Antibody substitutions against a Massilia DUF4214 domain-containing protein

A phenylalanine on one of the target's helices marks this site, touched by both the heavy and the light chain of the starting antibody Fv. The target is a DUF4214 domain-containing protein from Massilia, possibly just one domain of it. All structures and binding changes here are computed predictions, not experimental observations.

Target sequence: MERIAFADQAVALDIDGVAAQAYRIYRAAFDRTPDLAGLGYWIDRLDHDASLRDIAAGFAGSKEFADLYGSAPGNADIVLRLYHNILHREPDAGGYAYWVGILDNKQATLPYVLAFFSDSPENQDGVAALIGNGIVYTPYGG

Starting design: VH: EVQLVESGGGLIQPGGSLRLSCVVSGFTISNYFMSWIRQAPGKGLEWVSVIYDGGSTSYADSVKGRFTISRDSSQNTLYLQMNSLRAEDTAVYYCARDTRYLDAWGQGTLVTVSS VL: DIQMTQSPSPLSASVGDRVTITCQASQDIGKYLNWYQQKPGKAPKLLIHDASKLQAGVPSRFSGSGSGTDFTFTISSLQPEDIATYYCQQGYTLLLTFGGGTKVEIK

Predicted structure:
């Protein structure tokens, strides 16, 4: 858990730490590179008392998320978009059917599934090259 | 700090009932899947039950119909109601937080079913 | 149900030995495979998640590898404090499945 502070920016070096989790879920939820201030806010939340599931609920309830995923998509479409937007591939048949079933049966909520996909080993591997030299962010409140 | 503390274990006769509790701190229980895992003396780990964050539940075949998992989100507490207990239910019972892997475990509570 | 088959069980080795435990899943589970250590009288402790990612504070002599159906857990140089039972567990589905465990003993 190593952070290097500069005058108006910081760099997190631990790609297995909470800053990396914030980066991955931010990018996963909005399918874009996180802005430094937004990323700093979510890193601060994770550094204090928020869990990954708590911030996933914030992302999933946002207008930007709704614009990206649609206002009332079916569960099959939600799962397809999660694979496309987070994992950047087509789902395998087994995984697709499984997650559609999970949502259809209300076994998991959308925030949980978002966190699950964002924190998956596949997404961690896919993002590793983007953050391997550290994660730059603007510290919240400072 | 994440903590899970089980209680409610003890000695009970076959056919009896027991309710286990798991009080958690450091996270909101309803935001996670929560599982009960048991381990009979000298044996391996056996998943018993899960309550999903959406509130639905699943059970191992060996306990289905006899055990009920539940939670009280206002008290941040997980429960396992065990009815019609059998000798083969004798085990240490662990509660664990589930996020694709079990990253936090309680220390366990012993349930002994013996006449 | 996804079945997890662990071998060997048990395993005896000398201090300093390289110890290898294998875990086989009954279907392709990608890298969704986790390893736990349970010392006598203690709760299990997560060592490795997602096939190869060490938890914070886990000594570097522990490692994991594999994907698909075949996974390997390695202790590069066995220490006396590594006497424990090791379990694999699949995280591909929401219903947890553990391997049978491998008890590691010092001979």
């Amino acid at each position: 858990m190593e952070r290097i502070a500069f005058a108006d920016q910081a760099v997190a070096l631990d790609i297995d730490g909470v800053a990396a989790q914030a980066y991955r879920i931010y990018r996963a939820a909005f399918d874009r590179t996180p802005d430094l201030a937004g990323l700093g806010y979510w890193i601060d939340r994770l550094d204090h008392d928020a869990s990954l599931r708590d911030i996933a609920a914030g992302f999933a309830g946002s207008k930007e998320f709704a614009d990206l995923y649609g206002s009332a998509p079916g569960n099959a479409d939600i799962v397809l978009r999660l694979y496309h937007n987070i994992l950047h591939r087509e789902p395998d048949a087994g995984g697709y059917a499984y997650w559609v079933g999970i949502l259809d049966n209300k076994q998991a909520t959308l925030p949980y599934v978002l966190a699950f996909f964002s924190d998956s080993p596949e997404n961690q591997d896919g993002v590793a090259a983007l953050i391997g030299n550290g994660i730059v962010y603007t510290p919240y409140g400072g | 700090e994440v903590q899970l503390v089980e209680s409610g274990g003890g000695l009970i006769q076959p056919g009896g009932s027991l309710r286990l509790s798991c009080v958690v701190s450091g996270f909101t229980i309803s935001n996670y899947f929560m599982s009960w895992i048991r381990q009979a003396p000298g044996k391996g780990l056996e998943w018993v039950s899960v309550i999903y964050d959406g509130g639905s539940t699943s059970y191992a075949d060996s306990v289905k119909g006899r055990f009920t998992i539940s939670r009280d989100s206002s008290q941040n507490t997980l429960y396992l109601q065990m009815n019609s207990l059998r000798a083969e239910d004798t085990a240490v019972y662990y509660c664990a937080r589930d996020t694709r892997y079990l990253d936090a475990w309680g220390q366990g509570t012993l349930v002994t079913v013996s006449s | 149900d996804i079945q997890m088959t662990q071998s060997p069980s048990p395993l005896s080795a000398s201090v300093g030995d390289r110890v290898t435990i294998t875990c086989q899943a009954s279907q392709d589970i990608g890298k969704y495979l986790n390893w736990y250590q349970q010392k006598p009288g203690k709760a299990p402790k997560l060592l490795i998640h997602d096939a190869s990612k060490l938890q914070a504070g886990v000594p570097s002599r522990f490692s994991g590898s594999g994907s698909g159906t075949d996974f390997t857990f390695t202790i590069s140089s066995l220490q006396p404090e590594d006497i424990a039972t090791y379990y694999c567990q699949q995280g591909y589905t929401l219903l947890l499945t553990f391997g049978g465990g491998t008890k590691v003993e010092i001979k």

Numbering is sequential along each chain. The phenylalanine is target Phe116, lying against heavy Arg100 and light Tyr32. Nearby, heavy Phe33 meets target Ala108 and Tyr112, and heavy Asp53 hydrogen-bonds to target Thr109. Each step is compared with the baseline, the best design so far, initially the starting one.

In step 1, heavy p.Asp53Tyr is predicted to weaken binding severely. The CDR-H2 aspartate hydrogen-bonds to target Thr109, including its backbone, whereas the tyrosine variant has no reliable pose. A bulky ring probably cannot reproduce that close polar fit.

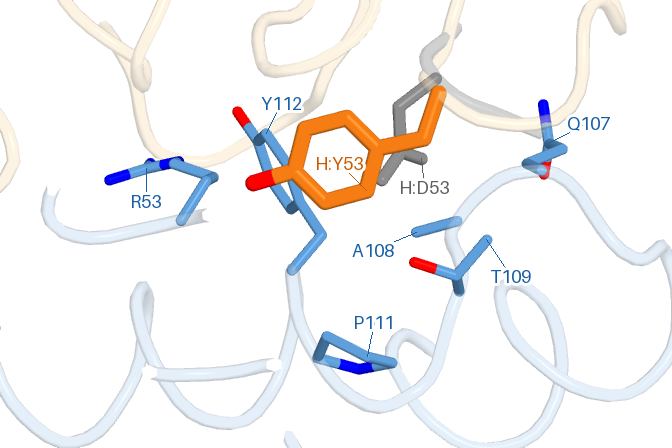
Heavy p.Asp53Tyr overlaid on the baseline pose near target Ala108 and Thr109, with the old side chain gray, the new one orange and target residues blue. Here and below, any dashes link polar atoms that lie close in one sampled model; the text goes by what most predictions agree on, which may be fewer bonds.

Step 2, heavy p.Tyr52Phe, is predicted to be tolerated, with no clear change. Either ring rests against target Gln107, suggesting that the hydroxyl adds little. The baseline keeps tyrosine.

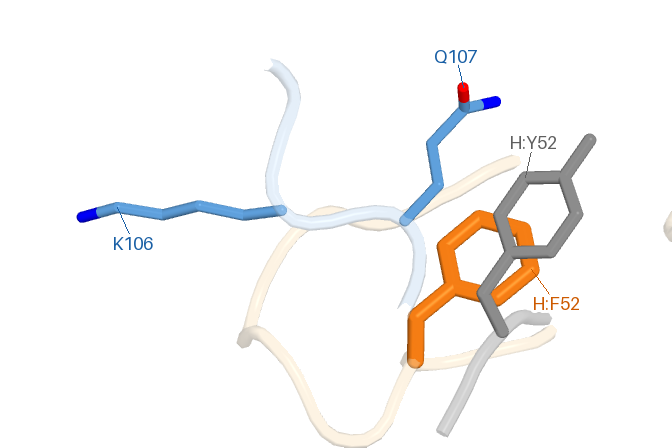
Heavy p.Tyr52Phe beside target Lys106 and Gln107.

Heavy p.Arg100Tyr, in step 3, is predicted to be damaging. This CDR-H3 arginine lies against target Phe116 and forms a salt bridge with target Asp119. Tyrosine could offer packing but no positive charge, and its complex cannot be placed with confidence.

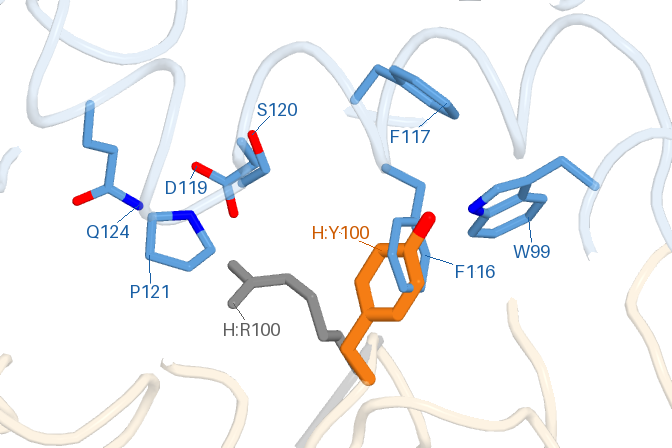
Heavy p.Arg100Tyr overlaid on the baseline pose near target Phe116 and Asp119.

For step 4, heavy p.Phe33Lys is predicted to be highly damaging. The CDR-H1 phenylalanine covers target Ala108 and Tyr112, and no dependable pose emerges with lysine. Burying a charge against this largely nonpolar patch is a likely cost.

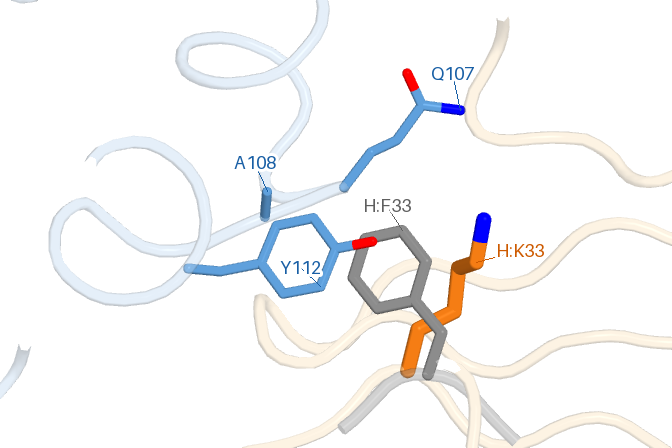
Heavy p.Phe33Lys near target Gln107, Ala108 and Tyr112.

Step 5 brings light p.Leu95Gly, which is predicted to weaken binding. The leucine has no persistent target contact and the variant's pose is uncertain, so contacts do not explain the loss. Glycine may loosen CDR-L3, where neighbouring light Leu94 touches target Tyr98 and Ile102.

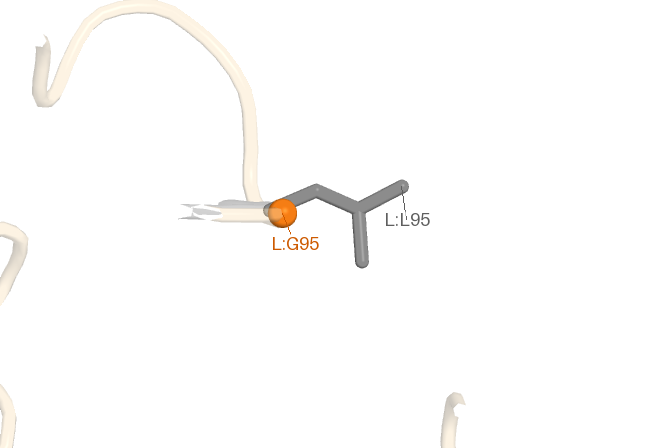
Light p.Leu95Gly overlaid on the baseline pose, with no target residue close enough to draw.

At step 6, heavy p.Asp53Ile is predicted to weaken binding greatly, and the pose is again unresolved. Isoleucine is smaller than tyrosine, but its side chain cannot accept hydrogen bonds from target Thr109. Avoiding a large ring appears to be insufficient here.

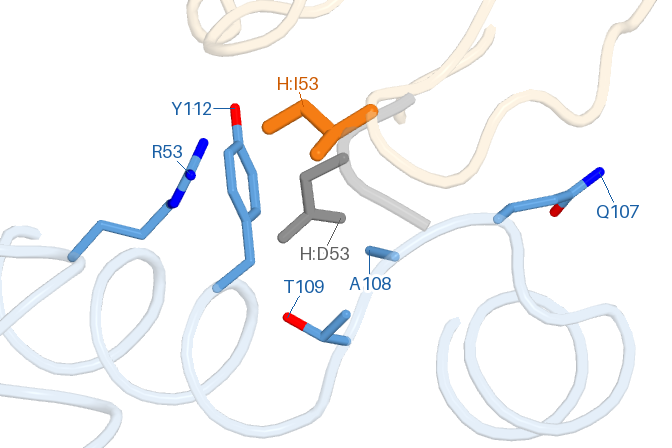
Heavy p.Asp53Ile near target Arg53 and Thr109.

Heavy p.Thr99Asp, step 7, is predicted to be advantageous. The CDR-H3 threonine simply touches target Arg53, while aspartate forms a salt bridge with it, a plausible source of the gain. Next door, heavy Arg100 loses its salt bridge to target Asp119 and settles against target Tyr112. The baseline now carries heavy Asp99.

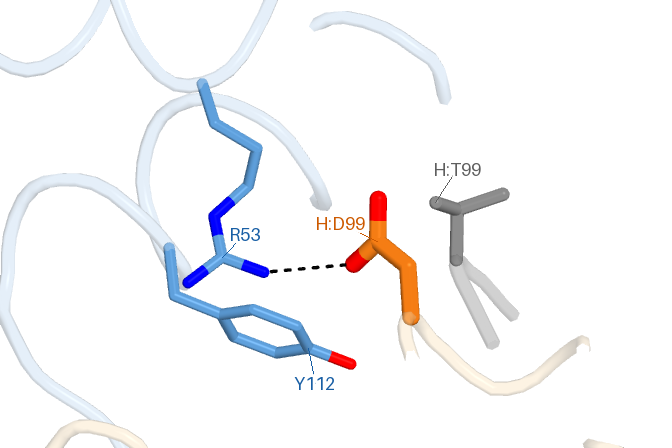
Heavy p.Thr99Asp with target Arg53 and Tyr112.

In step 8, heavy p.Arg100Val is predicted to be severely damaging. In this baseline the arginine hydrogen-bonds to target Tyr112 and lies against both that ring and target Phe116. Short, nonpolar valine yields no trustworthy pose. Together with the tyrosine result, this suggests a need for arginine's reach and polar tip, even without the salt bridge.

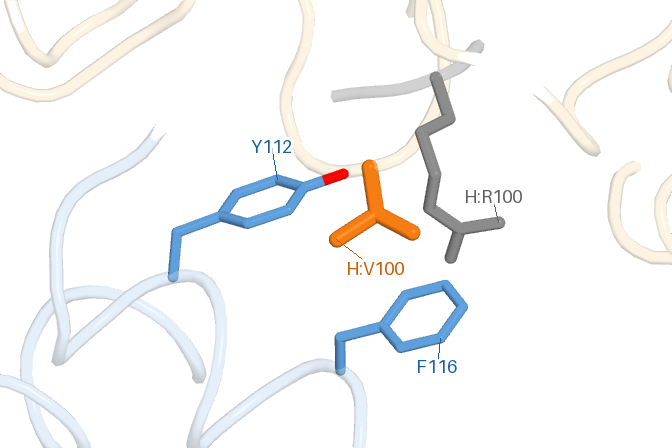
Heavy p.Arg100Val overlaid on the baseline pose near target Tyr112 and Phe116.

Step 9, heavy p.Phe33Leu, is predicted to strengthen binding. Phenylalanine touches target Gln107, Ala108 and Tyr112; leucine keeps only Tyr112, and the pose shifts. Heavy Tyr52 now reaches target Ala108, heavy Asp53 moves from target Ala108 to Tyr112, and heavy Asn31 trades a backbone hydrogen bond with target Arg53 for a bond to target Ser51, which heavy Tyr32 releases. Leucine, unlike lysine, stays nonpolar, and its smaller size may let the neighbouring loops seat better. Heavy Leu33 joins Asp99 in the baseline.

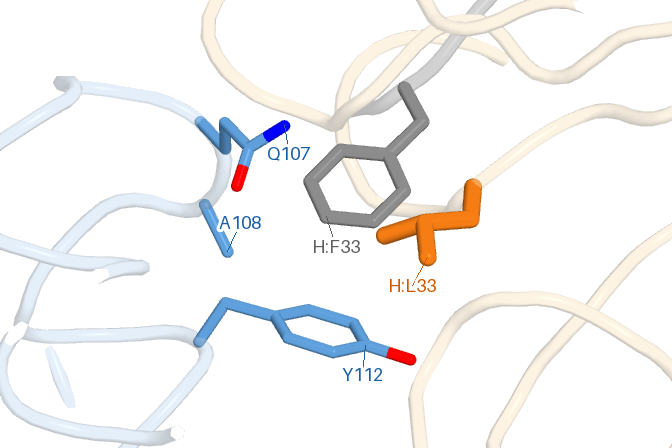
Heavy p.Phe33Leu beside target Gln107, Ala108 and Tyr112.

With light p.Thr93Ile in step 10, binding is predicted to weaken. Both side chains contact target Tyr98, so the local packing does not account for it. The cost may lie across the interface, where hydrogen bonds from heavy Asn31 to target Ser51 and from heavy Ser58 to target Gln107 disappear.

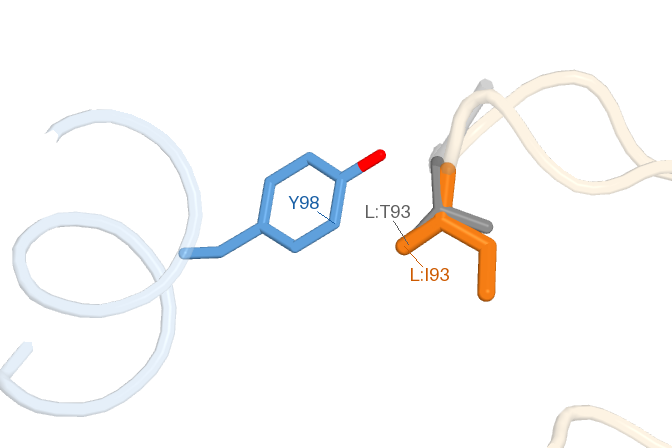
Light p.Thr93Ile against target Tyr98.

Light p.Leu95Phe, at step 11, is predicted to be strongly damaging. Leucine only grazes target Tyr98, and phenylalanine merely brushes target Tyr98 and Gln107, while heavy Asn31 loses its bond to target Ser51. These changes hardly explain so large a loss. Since glycine also fares poorly, leucine may be the right size to support CDR-L3.

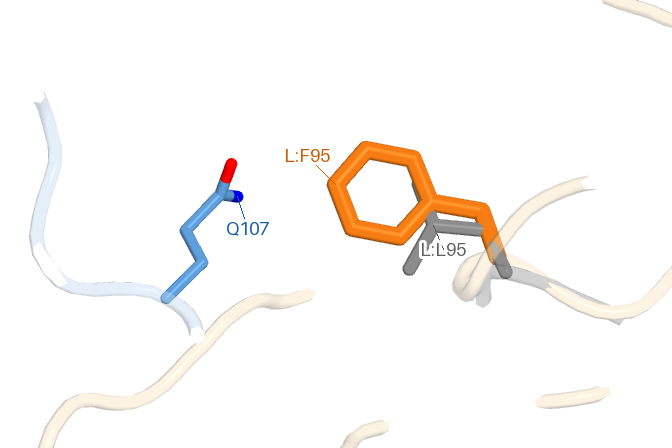
Light p.Leu95Phe near target Gln107.

Step 12, light p.Leu96Ile, is predicted to be tolerated, leaving binding about the same. Neither of these similar hydrophobic residues holds a lasting contact with the target. The baseline retains leucine.

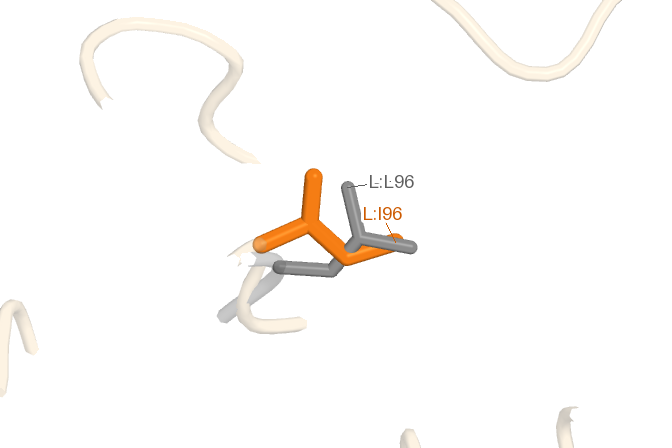
Light p.Leu96Ile, with no target residue near enough to show.

In step 13, heavy p.Asp53Glu is predicted to weaken binding sharply. The aspartate by now forms a salt bridge with target Arg53 as well as bonding to target Thr109. Glutamate keeps the Thr109 hydrogen bonds but loses Arg53, which pairs with heavy Asp99 instead. Heavy Asn31, Tyr52 and Ser58 also lose contacts with target Ser51, Ala108 and Gln107, respectively. An extra methylene seems enough to disturb the fit, so all the replacements tried here point to a need for a short carboxylate.

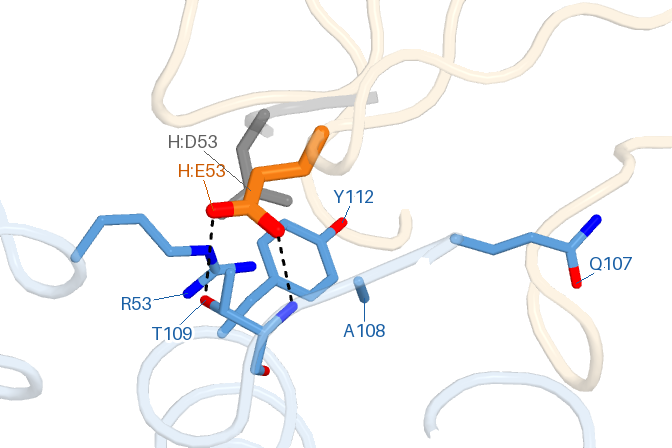
Heavy p.Asp53Glu near target Arg53, Thr109 and Tyr112.

Heavy p.Asp99Tyr, in step 14, is predicted to be tolerated, with no clear gain or loss. In the shifted pose, the aspartate no longer pairs with target Arg53 and only skims target Tyr112. Tyrosine packs against target Tyr112 and Asp119 and hydrogen-bonds to the backbone of target Ala115, without evident benefit. The charge may matter less now that heavy Asp53 engages the target arginine. Aspartate stays in the baseline.

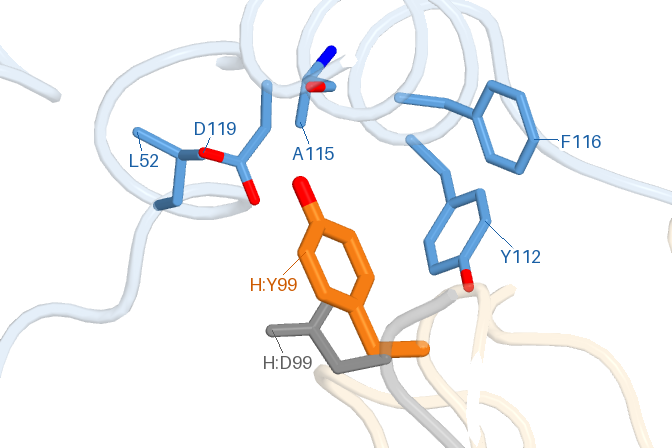
Heavy p.Asp99Tyr near target Tyr112, Ala115 and Asp119.

At step 15, light p.Gly91Pro is predicted to be damaging. Both residues make only glancing contact with target Phe116, but target Arg53 again switches its salt bridge from heavy Asp53 to heavy Asp99, and the heavy-chain contacts of Asn31 with target Ser51 and Tyr52 with target Ala108 are lost. Proline's constrained backbone may reshape CDR-L3 and nudge the whole Fv.

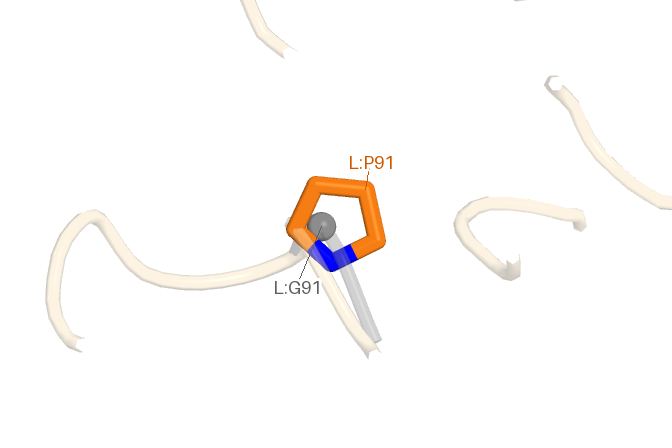
Light p.Gly91Pro, with no target residue within drawing range.

Step 16, light p.Tyr32Arg, is predicted to weaken binding. Arginine preserves the CDR-L1 tyrosine's contacts with target Phe116, Ser120 and Pro121 and adds a hydrogen bond to the Phe116 backbone. However, heavy Asn31 exchanges its bonds to target Ser51 and Asp54 for a backbone bond with target Arg53, and heavy Tyr52 leaves target Ala108. A flat ring probably steadies this surface better than a flexible, charged chain.

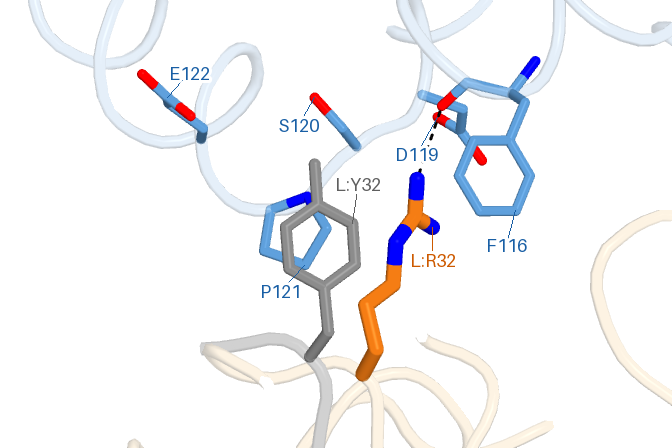
Light p.Tyr32Arg against target Phe116, Ser120 and Pro121.

The best design overall is the step 9 baseline, carrying heavy p.Thr99Asp and p.Phe33Leu. It is predicted to bind far more strongly than the start, with moderate confidence in the modelled interface.

Final design: VH: EVQLVESGGGLIQPGGSLRLSCVVSGFTISNYLMSWIRQAPGKGLEWVSVIYDGGSTSYADSVKGRFTISRDSSQNTLYLQMNSLRAEDTAVYYCARDDRYLDAWGQGTLVTVSS VL: DIQMTQSPSPLSASVGDRVTITCQASQDIGKYLNWYQQKPGKAPKLLIHDASKLQAGVPSRFSGSGSGTDFTFTISSLQPEDIATYYCQQGYTLLLTFGGGTKVEIK

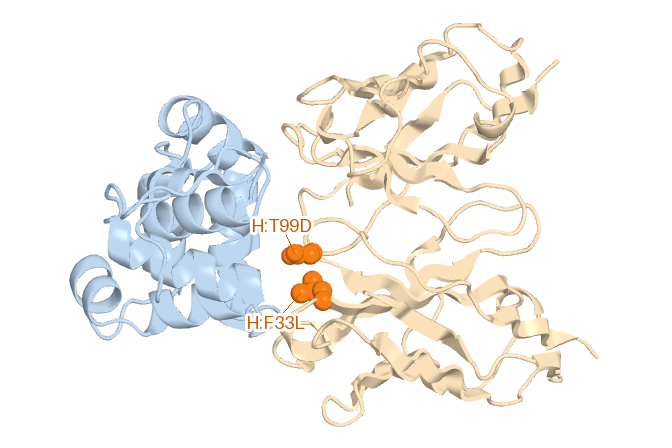
The whole final complex, with the target pale blue, the binder pale orange and side chains that differ from the start as orange spheres.

Against this target, the predictions favor a short carboxylate at heavy 53, bridging target Arg53 and Thr109, and arginine at heavy 100, lying on target Phe116 and reaching Asp119 in the final pose. Heavy 33 does best with a medium-sized nonpolar side chain against target Tyr112, and light 32 with an aromatic ring over target Phe116, Ser120 and Pro121. Heavy 52 accepts either ring tried. At heavy 99, aspartate improves on threonine in the earlier pose, and tyrosine does about as well as aspartate in the later one. Around this core, light Leu94 meets target Tyr98, Trp99 and Ile102, while light Lys31 and Lys53 pair with target Asp125 and Asp16, though these positions are untested.

The predictions disfavor lengthening heavy Asp53 or making it hydrophobic, replacing heavy Arg100 with tyrosine or valine, and placing a positive charge at heavy 33 or light 32. They also favor keeping light Gly91, Thr93 and Leu95, where substitutions are costly despite little change in direct contact with the target.